# Nanobody swaps against a YbaB/EbfC protein

The target is a YbaB/EbfC DNA-binding family protein from Thermomonosporaceae.

Target sequence: MHDGKDREPLVQTVTSGRVAEDDVARAERAVRSVLAGVPGRTASARVTLTVLGEPAPPRPALAQAIVELDGRRLRAQAAARSLPEAIELMQHRLAHKASWAA

Starting nanobody, numbered sequentially: QVQLQESGGGLVQAGGSLRLSCAKSGRTDGVYSMGWFRQAPGKEREFVAAIFLKLGFTNYADSVKGRFTILRDKGMNTAYLQMNSLEPEDTAVYYCAAKSGYIRRYDSGIFWGQGTQVTVSS

The two are predicted to dock like this:
Amino acid sequence: MHDGKDREPLVQTVTSGRVAEDDVARAERAVRSVLAGVPGRTASARVTLTVLGEPAPPRPALAQAIVELDGRRLRAQAAARSLPEAIELMQHRLAHKASWAA
Amino acid sequence: QVQLQESGGGLVQAGGSLRLSCAKSGRTDGVYSMGWFRQAPGKEREFVAAIFLKLGFTNYADSVKGRFTILRDKGMNTAYLQMNSLEPEDTAVYYCAAKSGYIRRYDSGIFWGQGTQVTVSS
């Protein structure tokens, strides 16, 4: 069974603020993992990672994914104290929206 | 295409527990998420819990967090809803749902069970 792995989706990441390369890789892996779990033929994603500067709000790390999946657009986002946490929350929300969002 | 067989509903006293089961059959290789919704008399059907099968991610309505747990078997053929600390407000018809990625013009992508009654008495 190789159908879900024949093409890797295009994932483009845009950053703002002090965003580490490890967090970019983390976000792209997170989004790819969700897309690999949905049996669709075509997918692309734009990931936006932002760390808000001074004065920093309580949850300065923002992660957003906008996913095109077989002609549907899905948007998931989260804010947290750190990018790893924001990415995890965003990933969770993306998986849920791929399933149950109207 | 996808058939869902529910079981486990019934009457229970407040504070009690029930476990609902939902088995999928038929054309199921495209199913990537399973979940539970409920509808109380006079209210709209509302989301309860869901699991994204491949990654095991779970999501819950705020009203059930900490009391309900959605689980799946190893074969990802059956989803379970463990309902603990039941309250009279949990009384509803509970529907299993499955989301399939195989979408055609005539497919909605969401398949529903027939529903099972859960009644929580005070």

All structures and binding effects are computed rather than measured, and they may be mistaken.

## Round 1: F57H + T58Y + Y102V

Together, F57H + T58Y + Y102V are predicted to destabilize the complex severely. In the starting nanobody, CDR2 residue F57 lies against target Q91, H92 and A95, the T58 backbone hydrogen-bonds to target H92, and Y102 in CDR3 grazes target P39. The variant cannot be placed reliably, and no single swap can be blamed.

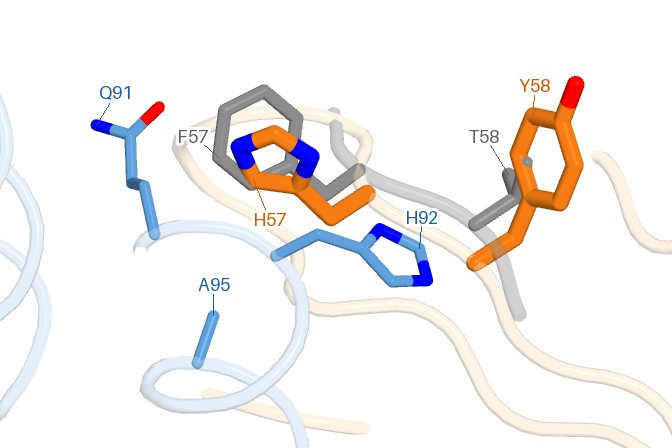
F57H and T58Y near target Q91, H92 and A95, with old side chains gray, new ones orange and target residues blue. Dashes in these pictures mark polar contacts in a single prediction; the discussion ignores those that don't recur across predictions.

## Round 2: N59L

N59L is expected to reduce affinity sharply. N59 in CDR2 touches target H96, whereas the leucine variant has no dependable binding mode. This histidine-bearing stretch of helix may suit a polar amide better than a branched hydrocarbon.

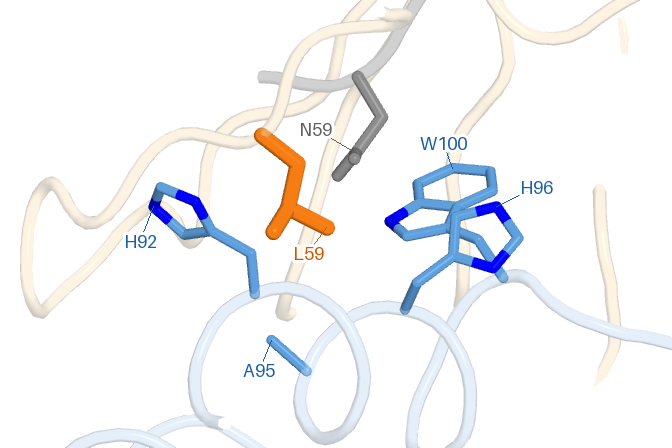
N59L with target H92, A95, H96 and W100.

## Round 3: S33I + K54H + F57Y

With S33I + K54H + F57Y, the nanobody is predicted to bind far more weakly. Its S33, in CDR1, normally hydrogen-bonds to target S99 and W100, K54 touches target G37, and F57 covers the helix around target H92. Isoleucine lacks serine's hydroxyl, a possible cost, but the variant's position is uncertain and the swaps cannot be separated.

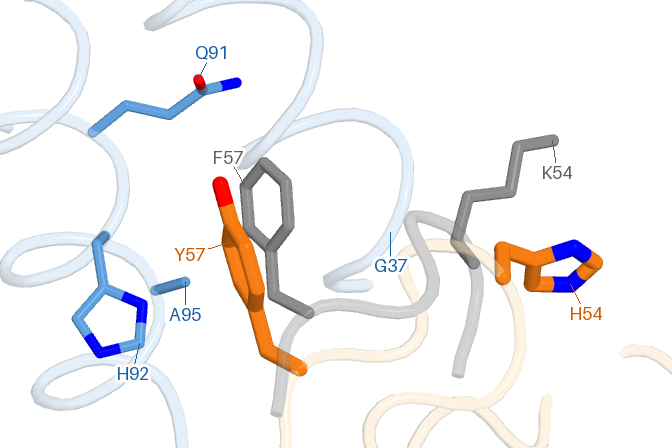
F57Y and K54H with target G37, Q91, H92 and A95.

## Round 4: L55A

L55A is predicted to destabilize the complex strongly. L55 in CDR2 rests on target S33 and V34, and no convincing arrangement emerges with alanine. A lone methyl group may cover too little of this helix while offering no polar interaction in return.

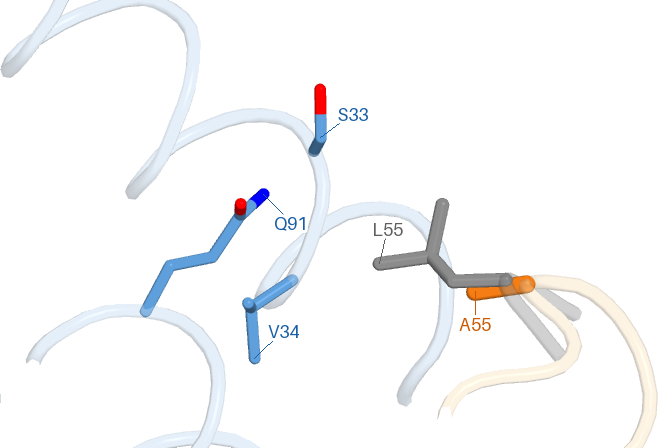
L55A laid onto the earlier pose, with target S33, V34 and Q91.

## Round 5: G35P + F52Y + K54R

A large drop in affinity is expected from G35P + F52Y + K54R. Beforehand, nanobody G35 just reaches target W100, F52 sits among target V34, G37, V38 and A95, and K54 meets target G37. The new contacts are unresolved. Proline could distort the nanobody's strand, or tyrosine's hydroxyl could fit poorly in a nonpolar patch.

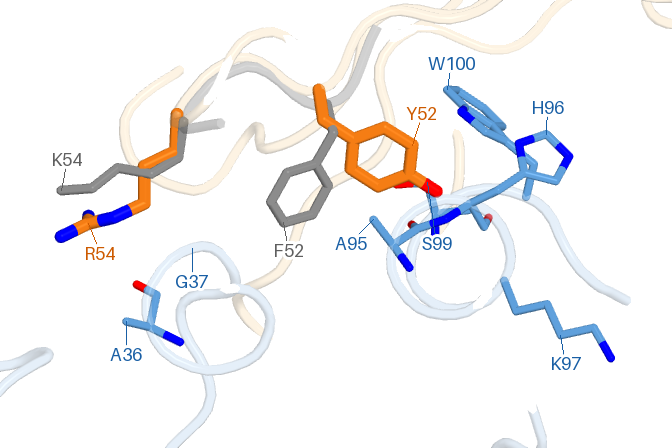
F52Y and K54R laid onto the earlier pose, with target residues including A36, G37, A95 and W100.

## Round 6: I103V

I103V is expected to enhance affinity, and the variant becomes the working design. Neither isoleucine nor the smaller valine at this CDR3 position keeps steady contact with the target, so the contacts do not explain the gain.

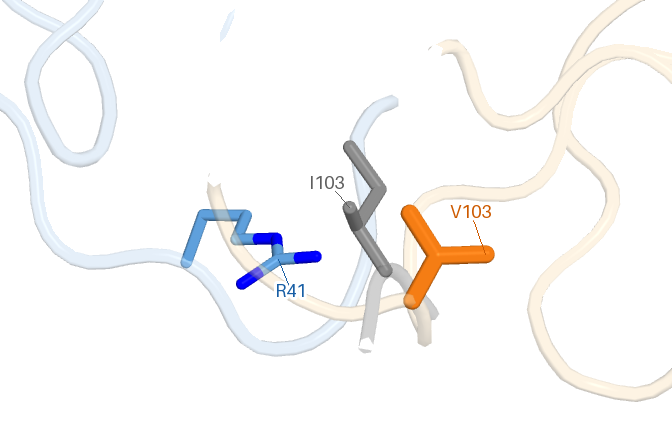
I103V with target R41.

## Round 7: G30N

The G30N variant is predicted to bind more weakly and is set aside. G30 in CDR1 only brushes target P39, while asparagine settles against it. Meanwhile, nanobody Y102 shifts from target P39 to R41. That rearrangement, or the loss of glycine's backbone freedom, may outweigh the fuller contact.

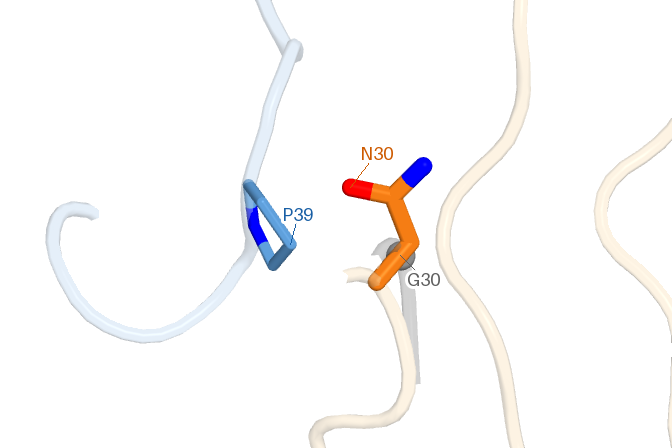
G30N beside target P39.

## Round 8: K54R

On its own, K54R is predicted to stabilize the complex, and it joins the working design. Lysine at this CDR2 position touches target G37, and arginine extends the contact to A36. Its broad guanidinium group may cover these small helix residues better. The result also points toward G35P or F52Y as the trouble in round 5.

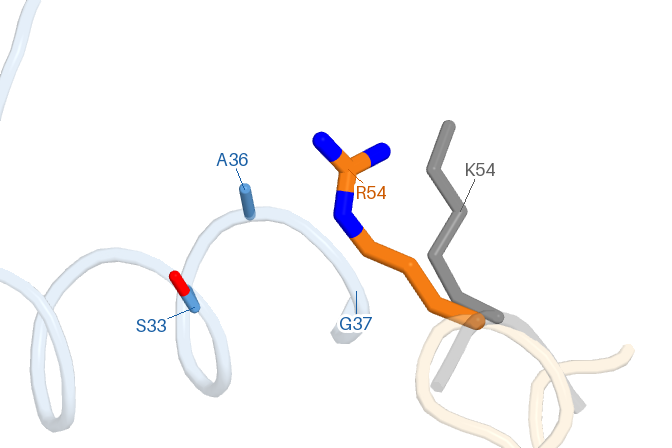
K54R with target S33, A36 and G37.

## Round 9: Y32F + L55N + K99R

The combination Y32F + L55N + K99R is predicted to bind more tightly, and all three swaps are carried forward. In CDR1, F32 keeps tyrosine's contacts with target V38, P39 and S99 but gives up target A98, including a hydrogen bond to its backbone. N55 trades leucine's nonpolar contacts for a hydrogen bond to the backbone of target S33, which an alanine side chain could not make. In CDR3, R99 stays against target S99 and W100 and adds a hydrogen bond to that serine's backbone, though its positive charge lies near target R72.

Elsewhere, nanobody F47 gains contact with target W100, and N59 hydrogen-bonds to the backbone of target H92. Nanobody S33 loses touch with target W100, and R54 with target A36. The gain belongs to the set as a whole.

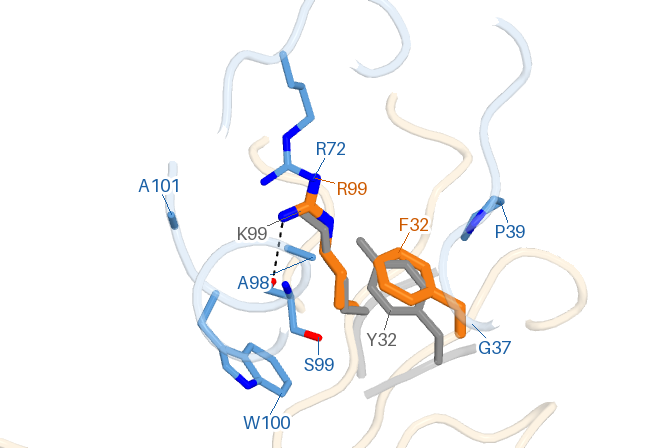
Y32F and K99R with target residues including P39, R72, A98, S99 and W100.

## Round 10: F32L + F57H + A97V

F32L + F57H + A97V is expected to reduce affinity greatly. In the working design, F32 lies over target V38, P39 and S99, F57 over target Q91, H92 and A95, and A97 against target W100. The variant finds no reliable placement. Lost ring surface or crowding of the tryptophan could each be responsible.

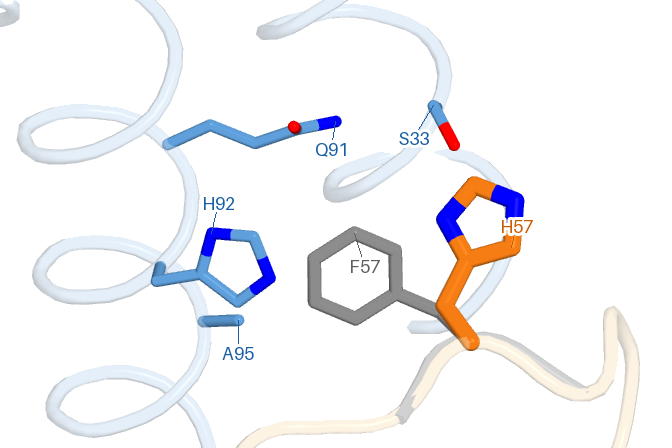
F57H laid onto the earlier pose, with target S33, Q91, H92 and A95.

## Round 11: F52L

F52L leaves predicted affinity about the same, so the working design keeps phenylalanine. Leucine retains contact with target G37 and V38 but lets go of V34 and A95. A smaller hydrophobic side chain appears sufficient at this CDR2 position.

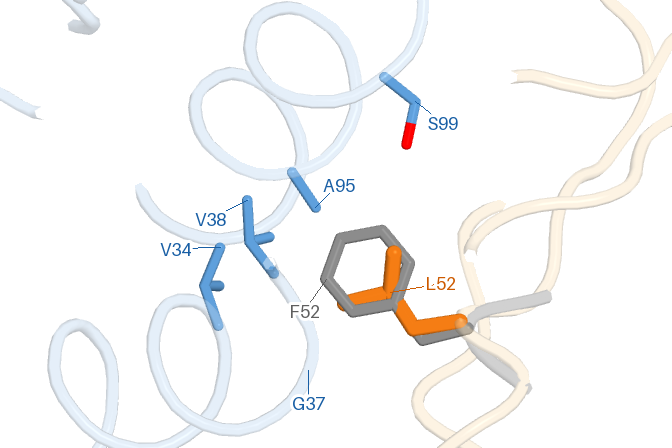
F52L with target V34, G37, V38, A95 and S99.

## Round 12: Y106E

Little change in binding is predicted for Y106E, which is not retained. Neither residue at this CDR3 position engages the target steadily, which probably explains why an acid can replace an aromatic ring.

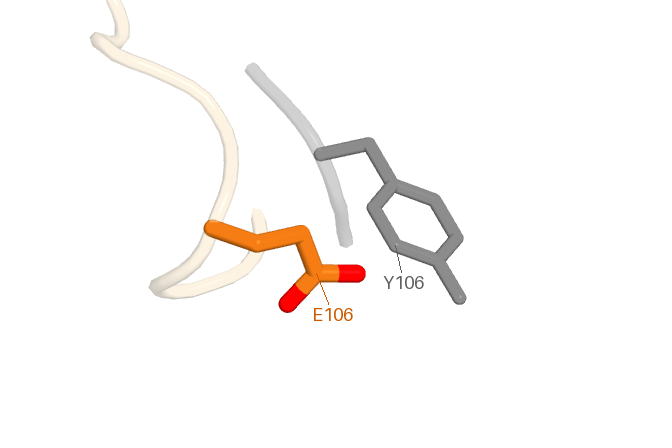
Y106E, with no target residue close enough to be drawn.

## Round 13: Y102F

The Y102F variant is predicted to bind about as tightly as the working design and is not adopted. Y102 now has no lasting target contact, whereas phenylalanine nestles among target V38, L69, R72, L74 and A98. Nanobody F32 also reaches target A98. A ring without a hydroxyl seems suited to this largely nonpolar patch, yet the added contacts bring no clear predicted benefit.

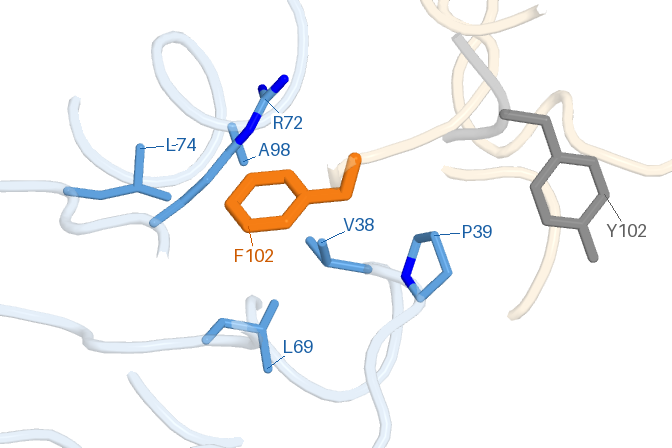
Y102F, with the old binder laid onto the new pose, near target V38, P39, L69, R72, L74 and A98.

## Round 14: S33D

S33D is predicted to destabilize the complex severely. Nanobody S33 hydrogen-bonds to target S99, and the aspartate variant cannot be positioned with confidence. The site may need a small, neutral hydroxyl side chain, a reading that also fits the weak prediction for the set containing S33I.

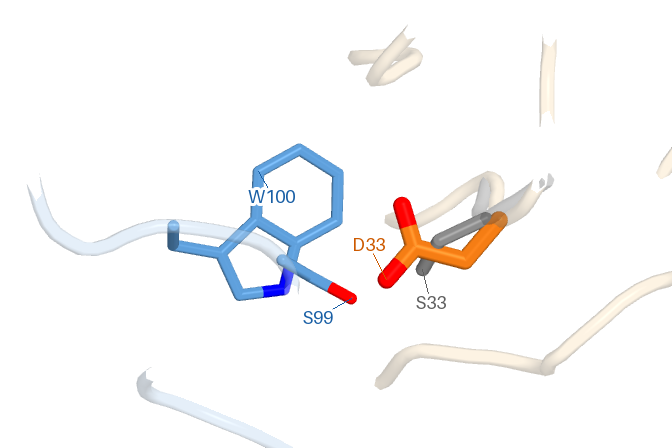
S33D laid onto the earlier pose, with target S99 and W100.

## Round 15: F32M

Much weaker binding is predicted for F32M. The nanobody's F32 ring spans target V38, P39 and S99, while methionine yields no trustworthy complex. Tyrosine and phenylalanine both support the modelled interface, unlike methionine or the set containing leucine, so a flat ring seems to matter more than hydrophobicity alone.

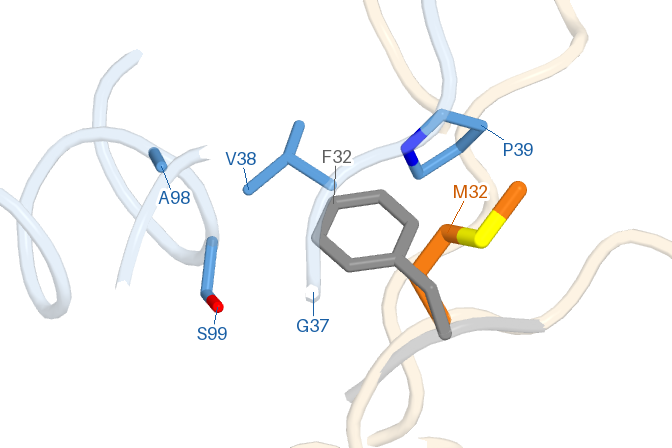
F32M laid onto the earlier pose, with target G37, V38, P39, A98 and S99.

## Round 16: A97I

A97I is expected to reduce affinity steeply. A97, at the base of CDR3, touches target W100, and with isoleucine the binding mode becomes uncertain. A branched side chain probably takes space that the tryptophan needs, as valine may have done in round 10.

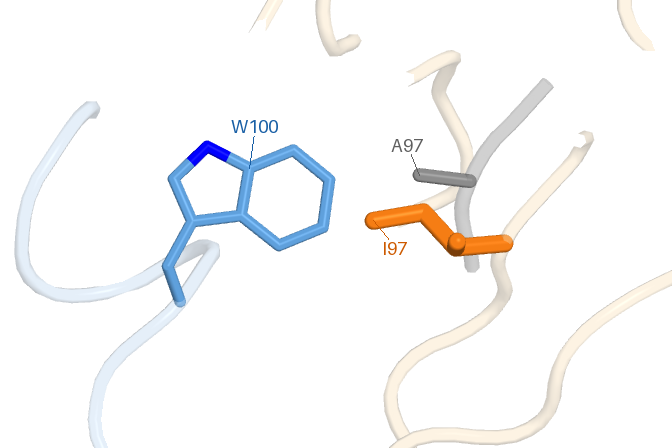
A97I beside target W100.

## Round 17: G35P + N59K + A98S

Combined, G35P + N59K + A98S are predicted to destabilize the complex greatly. Nanobody G35 and A98 lightly touch target W100, and N59 lies against target H92 and hydrogen-bonds to its backbone. No firm contacts can be assigned after the swaps. Proline at 35 and replacement of N59 have both accompanied earlier losses, but the cause here is not isolated.

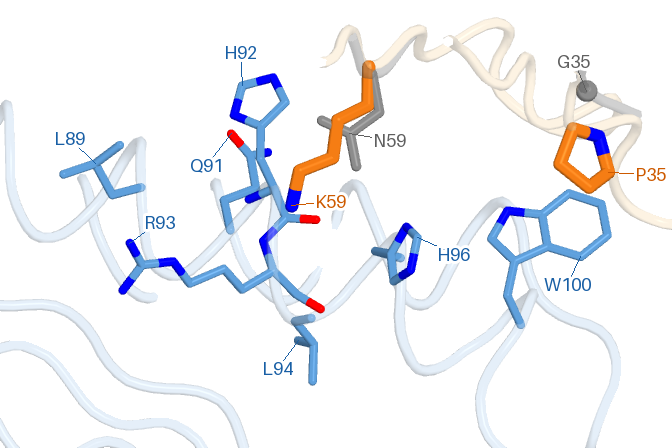
N59K and G35P laid onto the earlier pose, with target residues including H92, H96 and W100.

## Round 18: F57Q

With F57Q alone, the nanobody is predicted to bind far more weakly. F57 covers target Q91, H92 and A95, and the glutamine variant has no well-defined placement. This helix face seems to favor a broad, nonpolar ring. The sets containing histidine or tyrosine here agree, although they carry other swaps.

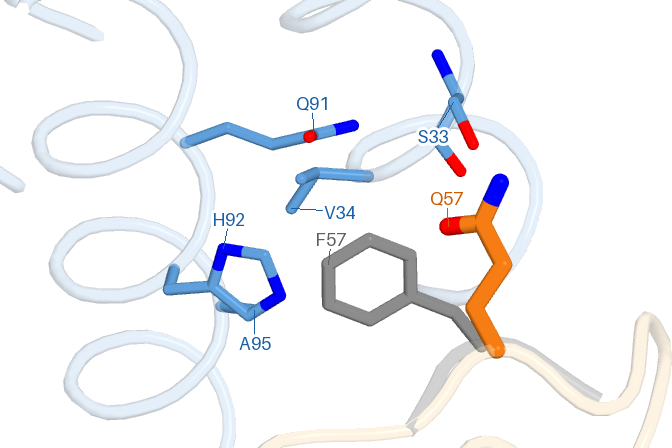
F57Q laid onto the earlier pose, with target S33, V34, Q91, H92 and A95.

## Round 19: R99K

The reversion R99K is expected to leave affinity essentially unchanged, and arginine stays. Lysine loses the hydrogen bond to the backbone of target S99 but still touches target S99 and W100, with its charge likewise near target R72. That bond seems dispensable, suggesting that the gain in round 9 owes more to Y32F, L55N or both.

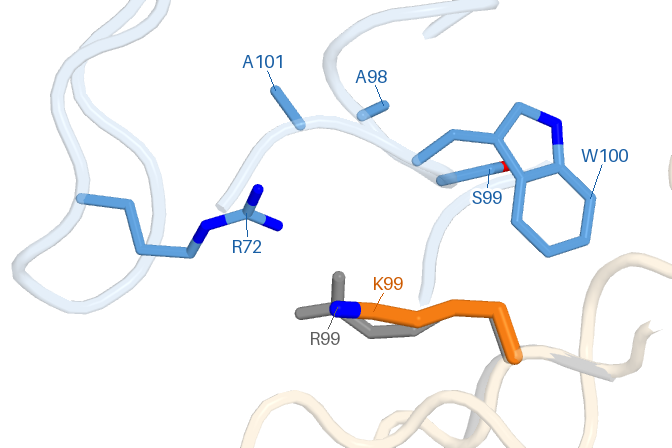
R99K with target R72, A98, S99, W100 and A101.

## The final design

The best design overall carries Y32F + K54R + L55N + K99R + I103V. It is predicted to bind far more tightly than the starting nanobody, with a confidently modelled interface.

Final sequence: QVQLQESGGGLVQAGGSLRLSCAKSGRTDGVFSMGWFRQAPGKEREFVAAIFLRNGFTNYADSVKGRFTILRDKGMNTAYLQMNSLEPEDTAVYYCAARSGYVRRYDSGIFWGQGTQVTVSS

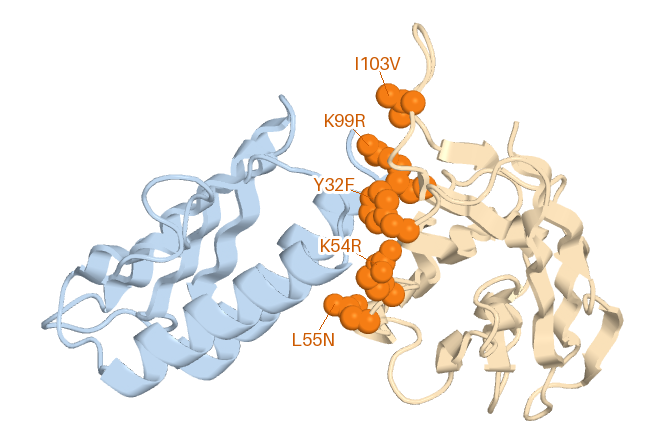
The whole final complex, with the target pale blue, the nanobody pale orange and side chains that differ from the start as orange spheres.

## What this target wants from a binder

The predictions favor a mostly nonpolar cradle for target W100, formed by nanobody F37, F47, A50, A97 and I110, with arginine or lysine at 99 alongside. Position 97 is best kept small. Rings are favored at nanobody position 32, over target V38 and P39, and at 57, where phenylalanine covers target Q91, H92 and A95. At 52, phenylalanine or leucine serves against target G37 and V38.

Among the nanobody's polar contacts, the predictions favor serine at 33 for target S99, and asparagine at 59 and the T58 backbone for target H92. Position 55 accommodates leucine against the helix or asparagine bonded to the backbone of target S33. Arginine at 54 and valine at 103 each improve predicted binding, though neither is among the main final contacts.

The predictions argue against bulk at nanobody position 97, aspartate at 33, methionine at 32, glutamine at 57, leucine at 59, alanine at 55 and, less strongly, asparagine at 30. Proline at 35 is suspect but appears only in combinations. Extra contacts alone, as at 30 and 102, do not ensure tighter predicted binding.